The starting design is an antibody Fv set against a helix and neighbouring loops of its target, an HTH cro/C1-type domain-containing protein from Lachnospiraceae. All structures and binding outcomes here come from computation, not experiment.

Target: MRADCVNIGETIRELRIARNISREQMSEMTGISRSHLEKIESGVRRPGIDAYYKIMDVLGVEMVLKNEGKSVQERCAARAQEIFMNSTDRQAAFMIHVLESMAERIDTLT

Starting design: VH: QVQLPESGPRLVKPSETLSLTCSVSGESIIAGNYLWTWIRQHPGKGLEWIGNINKHRLTNYSPSLKTRLTISIDTSKNQFYLRLNSATAADTAVYYCARSQLVEFSFLILPAGLAVWGQGTTVTVSS VL: DIVMTQSPLSLPVTPGEPASISCRSSQSLVLSIGATRLDWYLQKPGQSPQLLIYLASERFSGVPDRFSGSGSGTYFTLKISRVEAEDVGVYYCMQEYRAPYTFGQGTKVEIK

Folding the sequences together gives this model.
Amino acid sequence: MRADCVNIGETIRELRIARNISREQMSEMTGISRSHLEKIESGVRRPGIDAYYKIMDVLGVEMVLKNEGKSVQERCAARAQEIFMNSTDRQAAFMIHVLESMAERIDTLT
Amino acid sequence: QVQLPESGPRLVKPSETLSLTCSVSGESIIAGNYLWTWIRQHPGKGLEWIGNINKHRLTNYSPSLKTRLTISIDTSKNQFYLRLNSATAADTAVYYCARSQLVEFSFLILPAGLAVWGQGTTVTVSS
Amino acid sequence: DIVMTQSPLSLPVTPGEPASISCRSSQSLVLSIGATRLDWYLQKPGQSPQLLIYLASERFSGVPDRFSGSGSGTYFTLKISRVEAEDVGVYYCMQEYRAPYTFGQGTKVEIK
Repeated sequence: MRADCVNIGETIRELRIARNISREQMSEMTGISRSHLEKIESGVRRPGIDAYYKIMDVLGVEMVLKNEGKSVQERCAARAQEIFMNSTDRQAAFMIHVLESMAERIDTLT
Repeated sequence: QVQLPESGPRLVKPSETLSLTCSVSGESIIAGNYLWTWIRQHPGKGLEWIGNINKHRLTNYSPSLKTRLTISIDTSKNQFYLRLNSATAADTAVYYCARSQLVEFSFLILPAGLAVWGQGTTVTVSS
Repeated sequence: DIVMTQSPLSLPVTPGEPASISCRSSQSLVLSIGATRLDWYLQKPGQSPQLLIYLASERFSGVPDRFSGSGSGTYFTLKISRVEAEDVGVYYCMQEYRAPYTFGQGTKVEIK
């Protein structure tokens, strides 16, 4: 995975702190609960596209338009597709098995 | 193109409120996620960041001024304001308004750099 | 609060010479996405400040290529490859990593 997919929660936290916005203020402005924001920032929960845009709007940043407002999940999937399409059949078969194994374990770890 | 003239009284008496207006021309104040910023410079000294405001009225203030400081925005007039209560001689300075630029970095567009500045207005606080 | 310390505070130069100004921050200015939140400004005599460099190394539109910024983490350098008479003034670094945003003390560049 690319580092930008891994860092989104930490980036949200960094930008919020940089602007002196408390989680309580962020919760009031976005309509997202404080508990949910904590989970998003720590990477325990992935925000849906609507929650993500509300958070980014409060932080005063925008997503790069090249991805047409796609969620983090959609953008990561598109990049994964590029990787597979640029690989051999054997490489793709190996990579999908590794991804499936990781996905099963990620739920128990997060 | 985008211009940020500052206006307000040049002389303020001690204990009165220092009030300045930054008028934004050439662009709507809500057109982007800009940081609308106040900066001052005491005679013979360096630059001091006072605070900023965005289009959603979220403010950040310098801690040394926070208790006396209000920054506000009026989107219908395309202006933002500085109010500093209980002025003292230590508030004598040139006051600038400034606007950030918006920059693409990684997957984000974020403010980075104060790209547009007003001409500055001198405020003297004396009895 | 992040303290920004510039060196030198005064820099007399001869036109055509290179010049170098440093700026040190009391903590790292790098966001997790890799953005280094440091700017350089020039205030020419009698004028408002103007942006030269943002994100530590990016030249602002219209800034001559004799200006370059470098550095990461806590130590930053602004270089002028050949100083011209129009480059005199006071140079400031500023961090935008975390509010309150803070300037260095300034470096006065003047013709000796």

HC and LC mark the antibody's heavy and light chains, each numbered sequentially. In CDR-H3, HC Phe107 and Ile109 pair backbone to backbone with target Val64 and Glu62. CDR-H2 reaches target Arg19, Asn20, Met29 and Asp57, while the LC meets the target helix at Glu10, Thr11, Glu14 and Ala18. Each mutant is compared with the parent sequence, the best design so far.

## Mutant 1

What happens with HC F107L/P111N, both in CDR-H3?

Predicted binding is reduced. HC Leu107 keeps the backbone bond to target Val64 but trades the ring's contact with target Ile8 for Asp4 and Lys66. HC Asn111 adds a hydrogen bond to the target's Gly60 backbone. Losing either hydrophobic packing or proline's rigidity could be responsible.

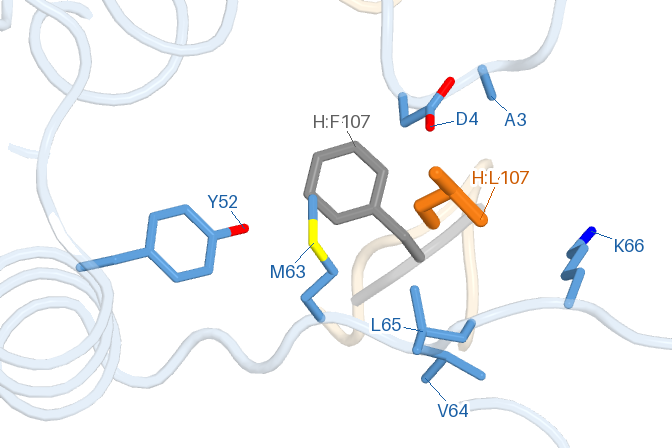
HC F107L near target Asp4, Val64 and Lys66, with the old side chain gray, the new one orange and the target blue. Dashes in these pictures mark polar contacts in a single prediction; the discussion ignores those that don't recur across predictions.

## Mutant 2

How does HC N33V in CDR-H1 fare alongside LC L31K in CDR-L1?

Predicted affinity decreases sharply. In the parent sequence, HC Asn33 rests on target Gly60 and LC Leu31 on target Glu14. The mutant cannot be placed reliably, so contacts cannot explain the drop.

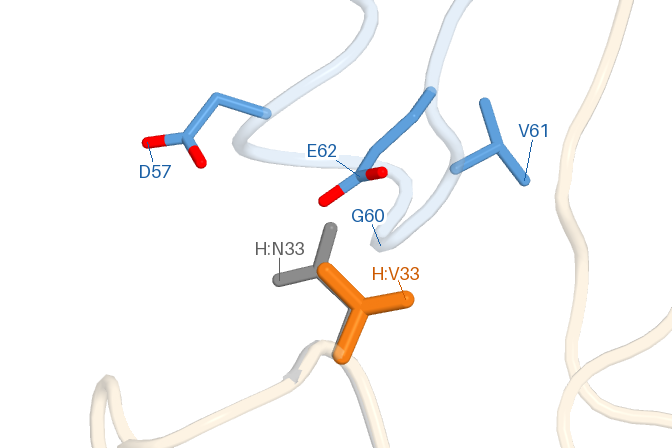
HC N33V, overlaid on the parent's pose, near target Asp57, Gly60 and Glu62.

## Mutant 3

What does LC L31I/R98E, spanning CDR-L1 and CDR-L3, do?

It reduces predicted binding. The original side chains lie against target Glu14 and Ala18, respectively, and the new arrangement is uncertain. Altered branching or reversed charge may suit this helix poorly.

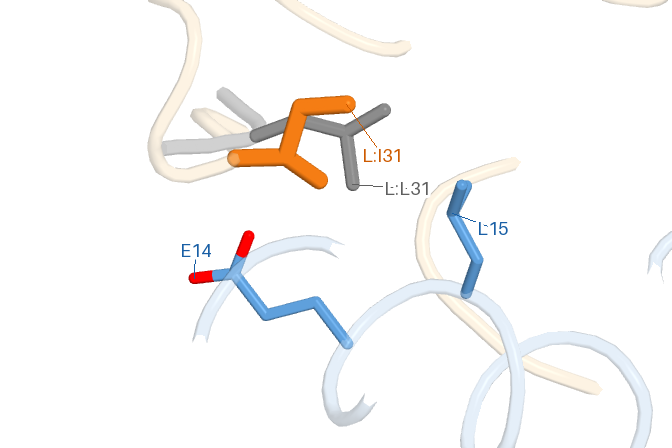
LC L31I beside target Glu14 and Leu15.

## Mutant 4

What follows from LC R37M in CDR-L1?

Predicted binding is improved, and the swap joins the parent sequence. Neither arginine nor methionine consistently touches the target, so contacts do not explain the gain. An indirect effect on charge or loop support is possible.

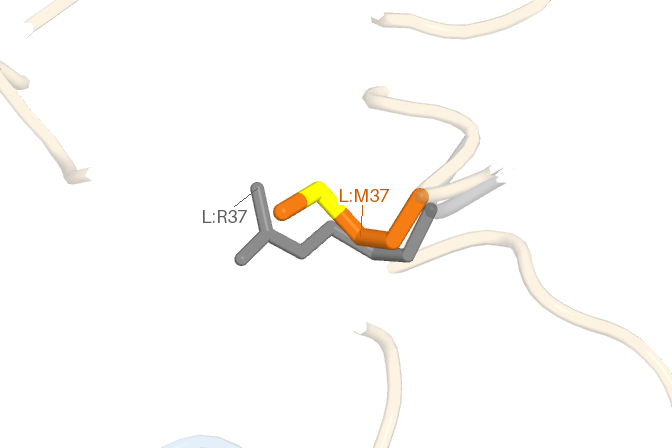
LC R37M, with no target residue close enough to draw.

## Mutant 5

How does HC N33S/I109R, in CDR-H1 and CDR-H3, compare?

Predicted affinity increases, and both swaps are carried forward. HC Ser33 rests on target Gly60 as asparagine does. HC Arg109 keeps the backbone bond to target Glu62 and replaces isoleucine's packing on target Glu62 and Val64 with a salt bridge to Glu62. HC Phe107 and Leu110 also pick up target Thr11 and Val61, respectively. Charge pairing is a plausible cause, though neither swap is tested alone.

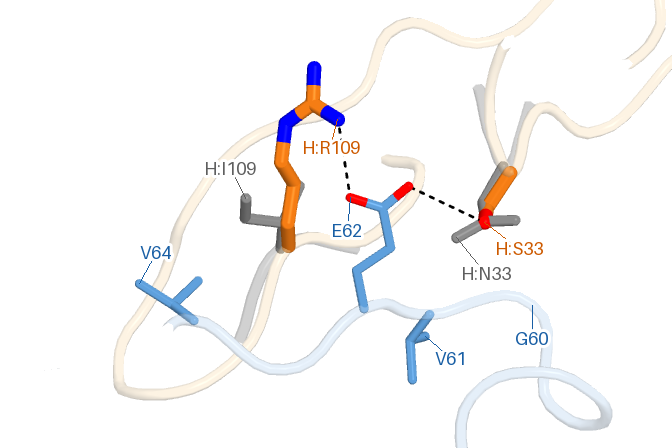
HC N33S/I109R with target Gly60, Val61, Glu62 and Val64.

## Mutant 6

What is the effect of HC L108E in CDR-H3?

Predicted binding is greatly reduced. In the parent sequence, HC Leu108 nestles against target Met56. The mutant's placement is unreliable, but a carboxylate is probably costly to bury against such a nonpolar neighbour.

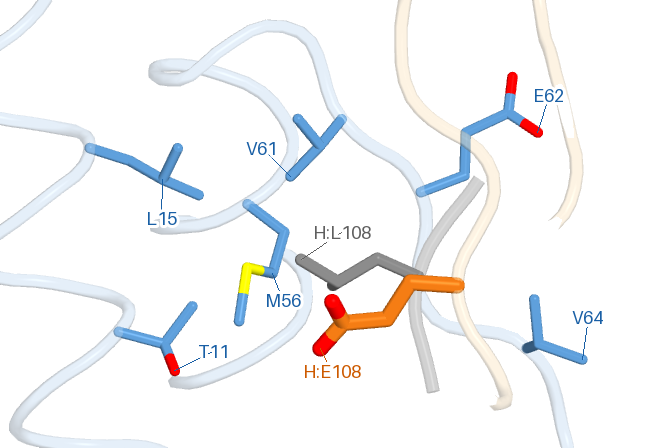
HC L108E, overlaid on the parent's pose, near target Leu15, Met56 and Val61.

## Mutant 7

What happens when CDR-H2 takes HC L58Y?

Predicted affinity decreases. Tyrosine keeps leucine's contacts with target Met29 and Val58 and adds Asp57, but HC Leu108 loses target Met56. The larger ring may shift the antibody enough to disturb that packing.

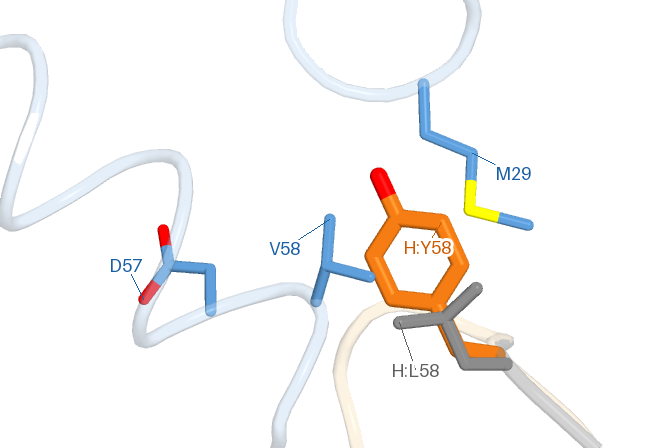
HC L58Y near target Met29, Asp57 and Val58, with the parent overlaid on the mutant's pose.

## Mutant 8

How do the adjacent CDR-H3 swaps HC L110F/P111L fare?

Predicted binding is strongly reduced. HC Phe110 still meets target Val61, and HC Leu111, like proline, only grazes the target. New polar bonds form with target Asp57 and Val58, but HC Phe107, HC Leu108 and LC Leu31 lose target Thr11, Met56 and Leu15, respectively. A bulkier, less constrained loop may unseat packing that the new bonds cannot replace.

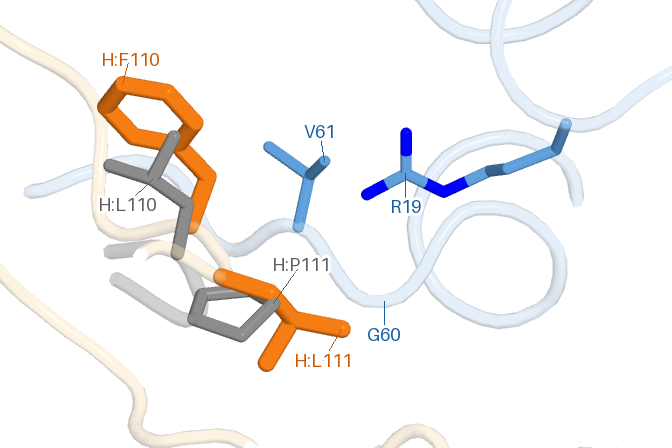
HC L110F/P111L beside target Arg19, Gly60 and Val61.

## Mutant 9

What does LC R98L in CDR-L3 do?

Predicted affinity decreases. Leucine sits against target Ala18 just as arginine does, while HC Phe107 loses target Thr11. The local contacts offer no clear explanation.

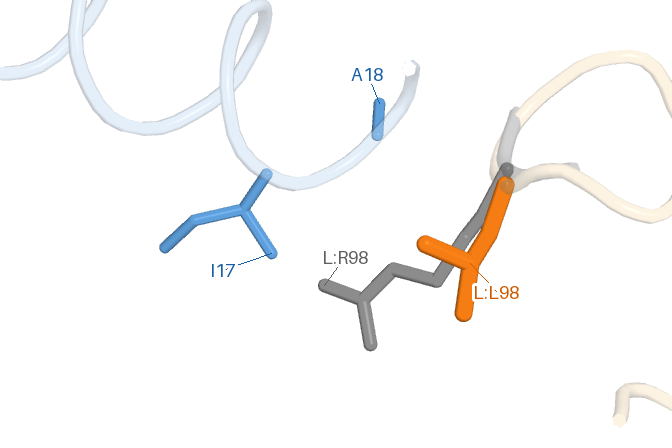
LC R98L next to target Ile17 and Ala18.

## Mutant 10

How does LC S32D in CDR-L1 compare?

Predicted binding is essentially unchanged, and the parent sequence stays. Serine touches target Glu10 and hydrogen-bonds to Thr11 and Glu14. Aspartate retains only the backbone bond to target Glu14 but also packs against that residue, and HC Arg109 adds packing on target Glu62. These gains may offset the losses.

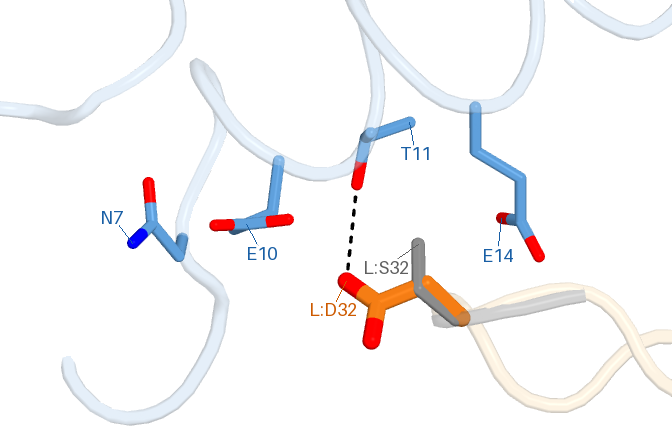
LC S32D among target Asn7, Glu10, Thr11 and Glu14.

## Mutant 11

What comes of combining HC L108R with LC L31F?

There is a large decrease in predicted affinity. HC Arg108 contacts target Val61 instead of Met56, and HC Phe107 loses target Ile8 and Thr11. LC Phe31 keeps target Glu14 and Leu15 and adds Ala18. Given mutant 6, a charge at HC position 108 is the likelier cause, though the ring may contribute.

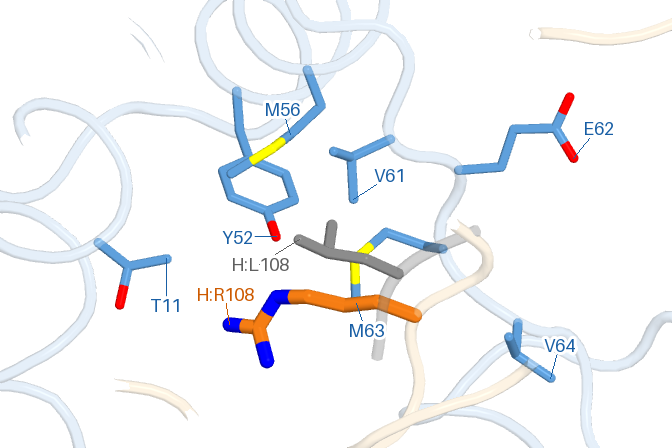
HC L108R near target Thr11, Met56 and Val61.

## Mutant 12

What results from HC L58I together with LC R98N?

Predicted binding is reduced. HC Ile58 still touches target Met29 and Val58, LC Asn98 still touches target Ala18, and HC Asn60 gains packing on target Arg19. These contacts leave the decline unexplained.

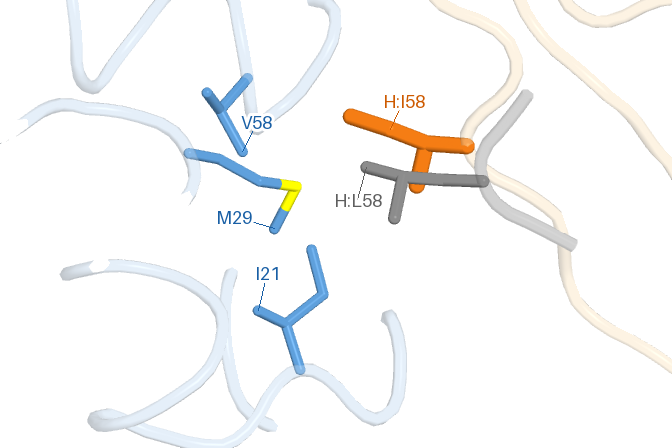
HC L58I beside target Ile21, Met29 and Val58.

## Mutant 13

How does HC P111E fare with LC A99L in CDR-L3?

Predicted affinity decreases steeply. LC Leu99 keeps alanine's backbone bond to target Ala18 and adds contact with target Arg19. HC Glu111 only brushes target Gly60, while neighbouring HC Leu110 loses target Val61. Proline may hold CDR-H3 in shape, but the two swaps cannot be separated.

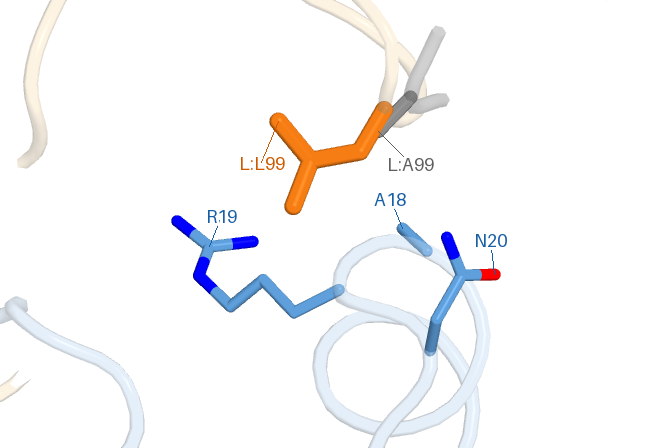
LC A99L with target Ala18, Arg19 and Asn20.

## Mutant 14

What happens with HC L108Q?

Predicted binding is greatly reduced. Glutamine contacts target Val61 rather than Met56, and HC Phe107 loses target Ile8 and Thr11. Since a neutral polar side chain fares poorly, as charged ones do, leucine's hydrophobic fit is probably what matters.

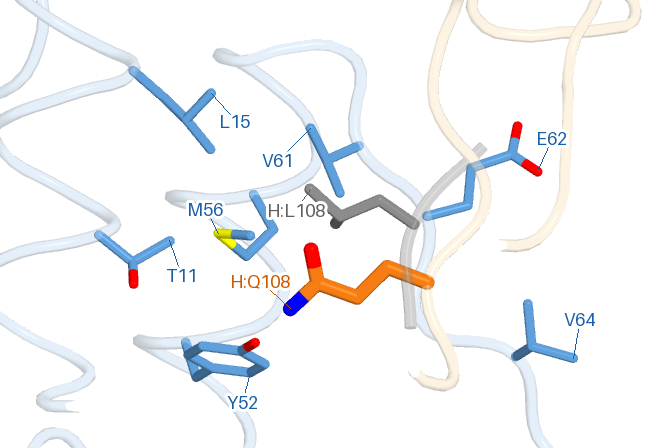
HC L108Q near target Thr11, Leu15, Met56 and Val61.

## Mutant 15

What is the effect of HC K55R/R109I, in CDR-H2 and CDR-H3?

Predicted affinity decreases. HC Arg55 forms a salt bridge with target Asp57, which lysine scarcely reaches. HC Ile109 keeps the backbone bond to target Glu62 but exchanges that salt bridge for packing. Together with mutant 5, this suggests that pairing with target Glu62 is worth more, although neither mutant isolates it.

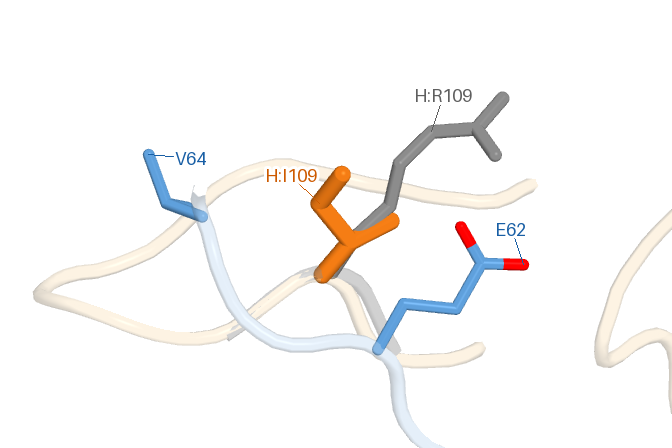
HC R109I beside target Glu62 and Val64.

## The best design

The best design is mutant 5, carrying LC R37M and HC N33S/I109R. Its predicted binding is greatly improved over the start, and its interface is modelled with moderate confidence.

Final design: VH: QVQLPESGPRLVKPSETLSLTCSVSGESIIAGSYLWTWIRQHPGKGLEWIGNINKHRLTNYSPSLKTRLTISIDTSKNQFYLRLNSATAADTAVYYCARSQLVEFSFLRLPAGLAVWGQGTTVTVSS VL: DIVMTQSPLSLPVTPGEPASISCRSSQSLVLSIGATMLDWYLQKPGQSPQLLIYLASERFSGVPDRFSGSGSGTYFTLKISRVEAEDVGVYYCMQEYRAPYTFGQGTKVEIK

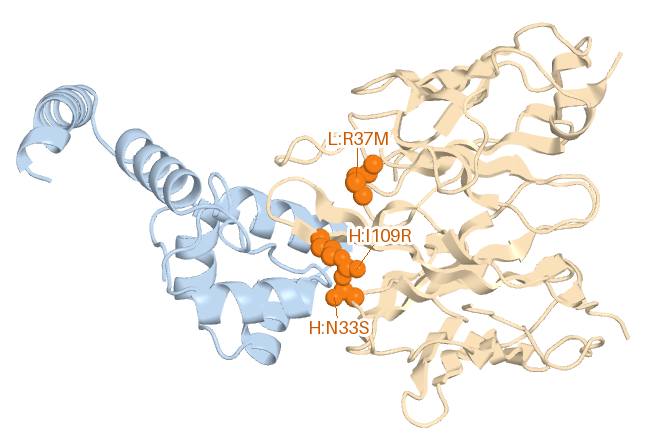
The final complex, with the target pale blue, the antibody pale orange and the side chains from LC R37M and HC N33S/I109R as orange spheres.

The predictions favor a CDR-H3 that pairs its backbone with target Glu62 and Val64 and presents hydrophobic side chains alongside. The clearest preference is HC Leu108 against target Met56. Paired swaps lend weaker support to aromatic HC Phe107 on target Ile8 and Thr11, HC Leu110 on target Val61, rigid HC Pro111, and positive HC Arg109 opposite target Glu62.

Around this core, they favor HC Leu58 on target Met29 and Val58, LC Arg98 by target Ala18, methionine over arginine at LC position 37 and, less certainly, LC Leu31 on target Glu14 and Leu15. LC position 32 accepts serine or aspartate. They disfavor polar or charged residues at HC position 108, and bulkier side chains whose extra contacts come at the expense of CDR-H3's hydrophobic packing.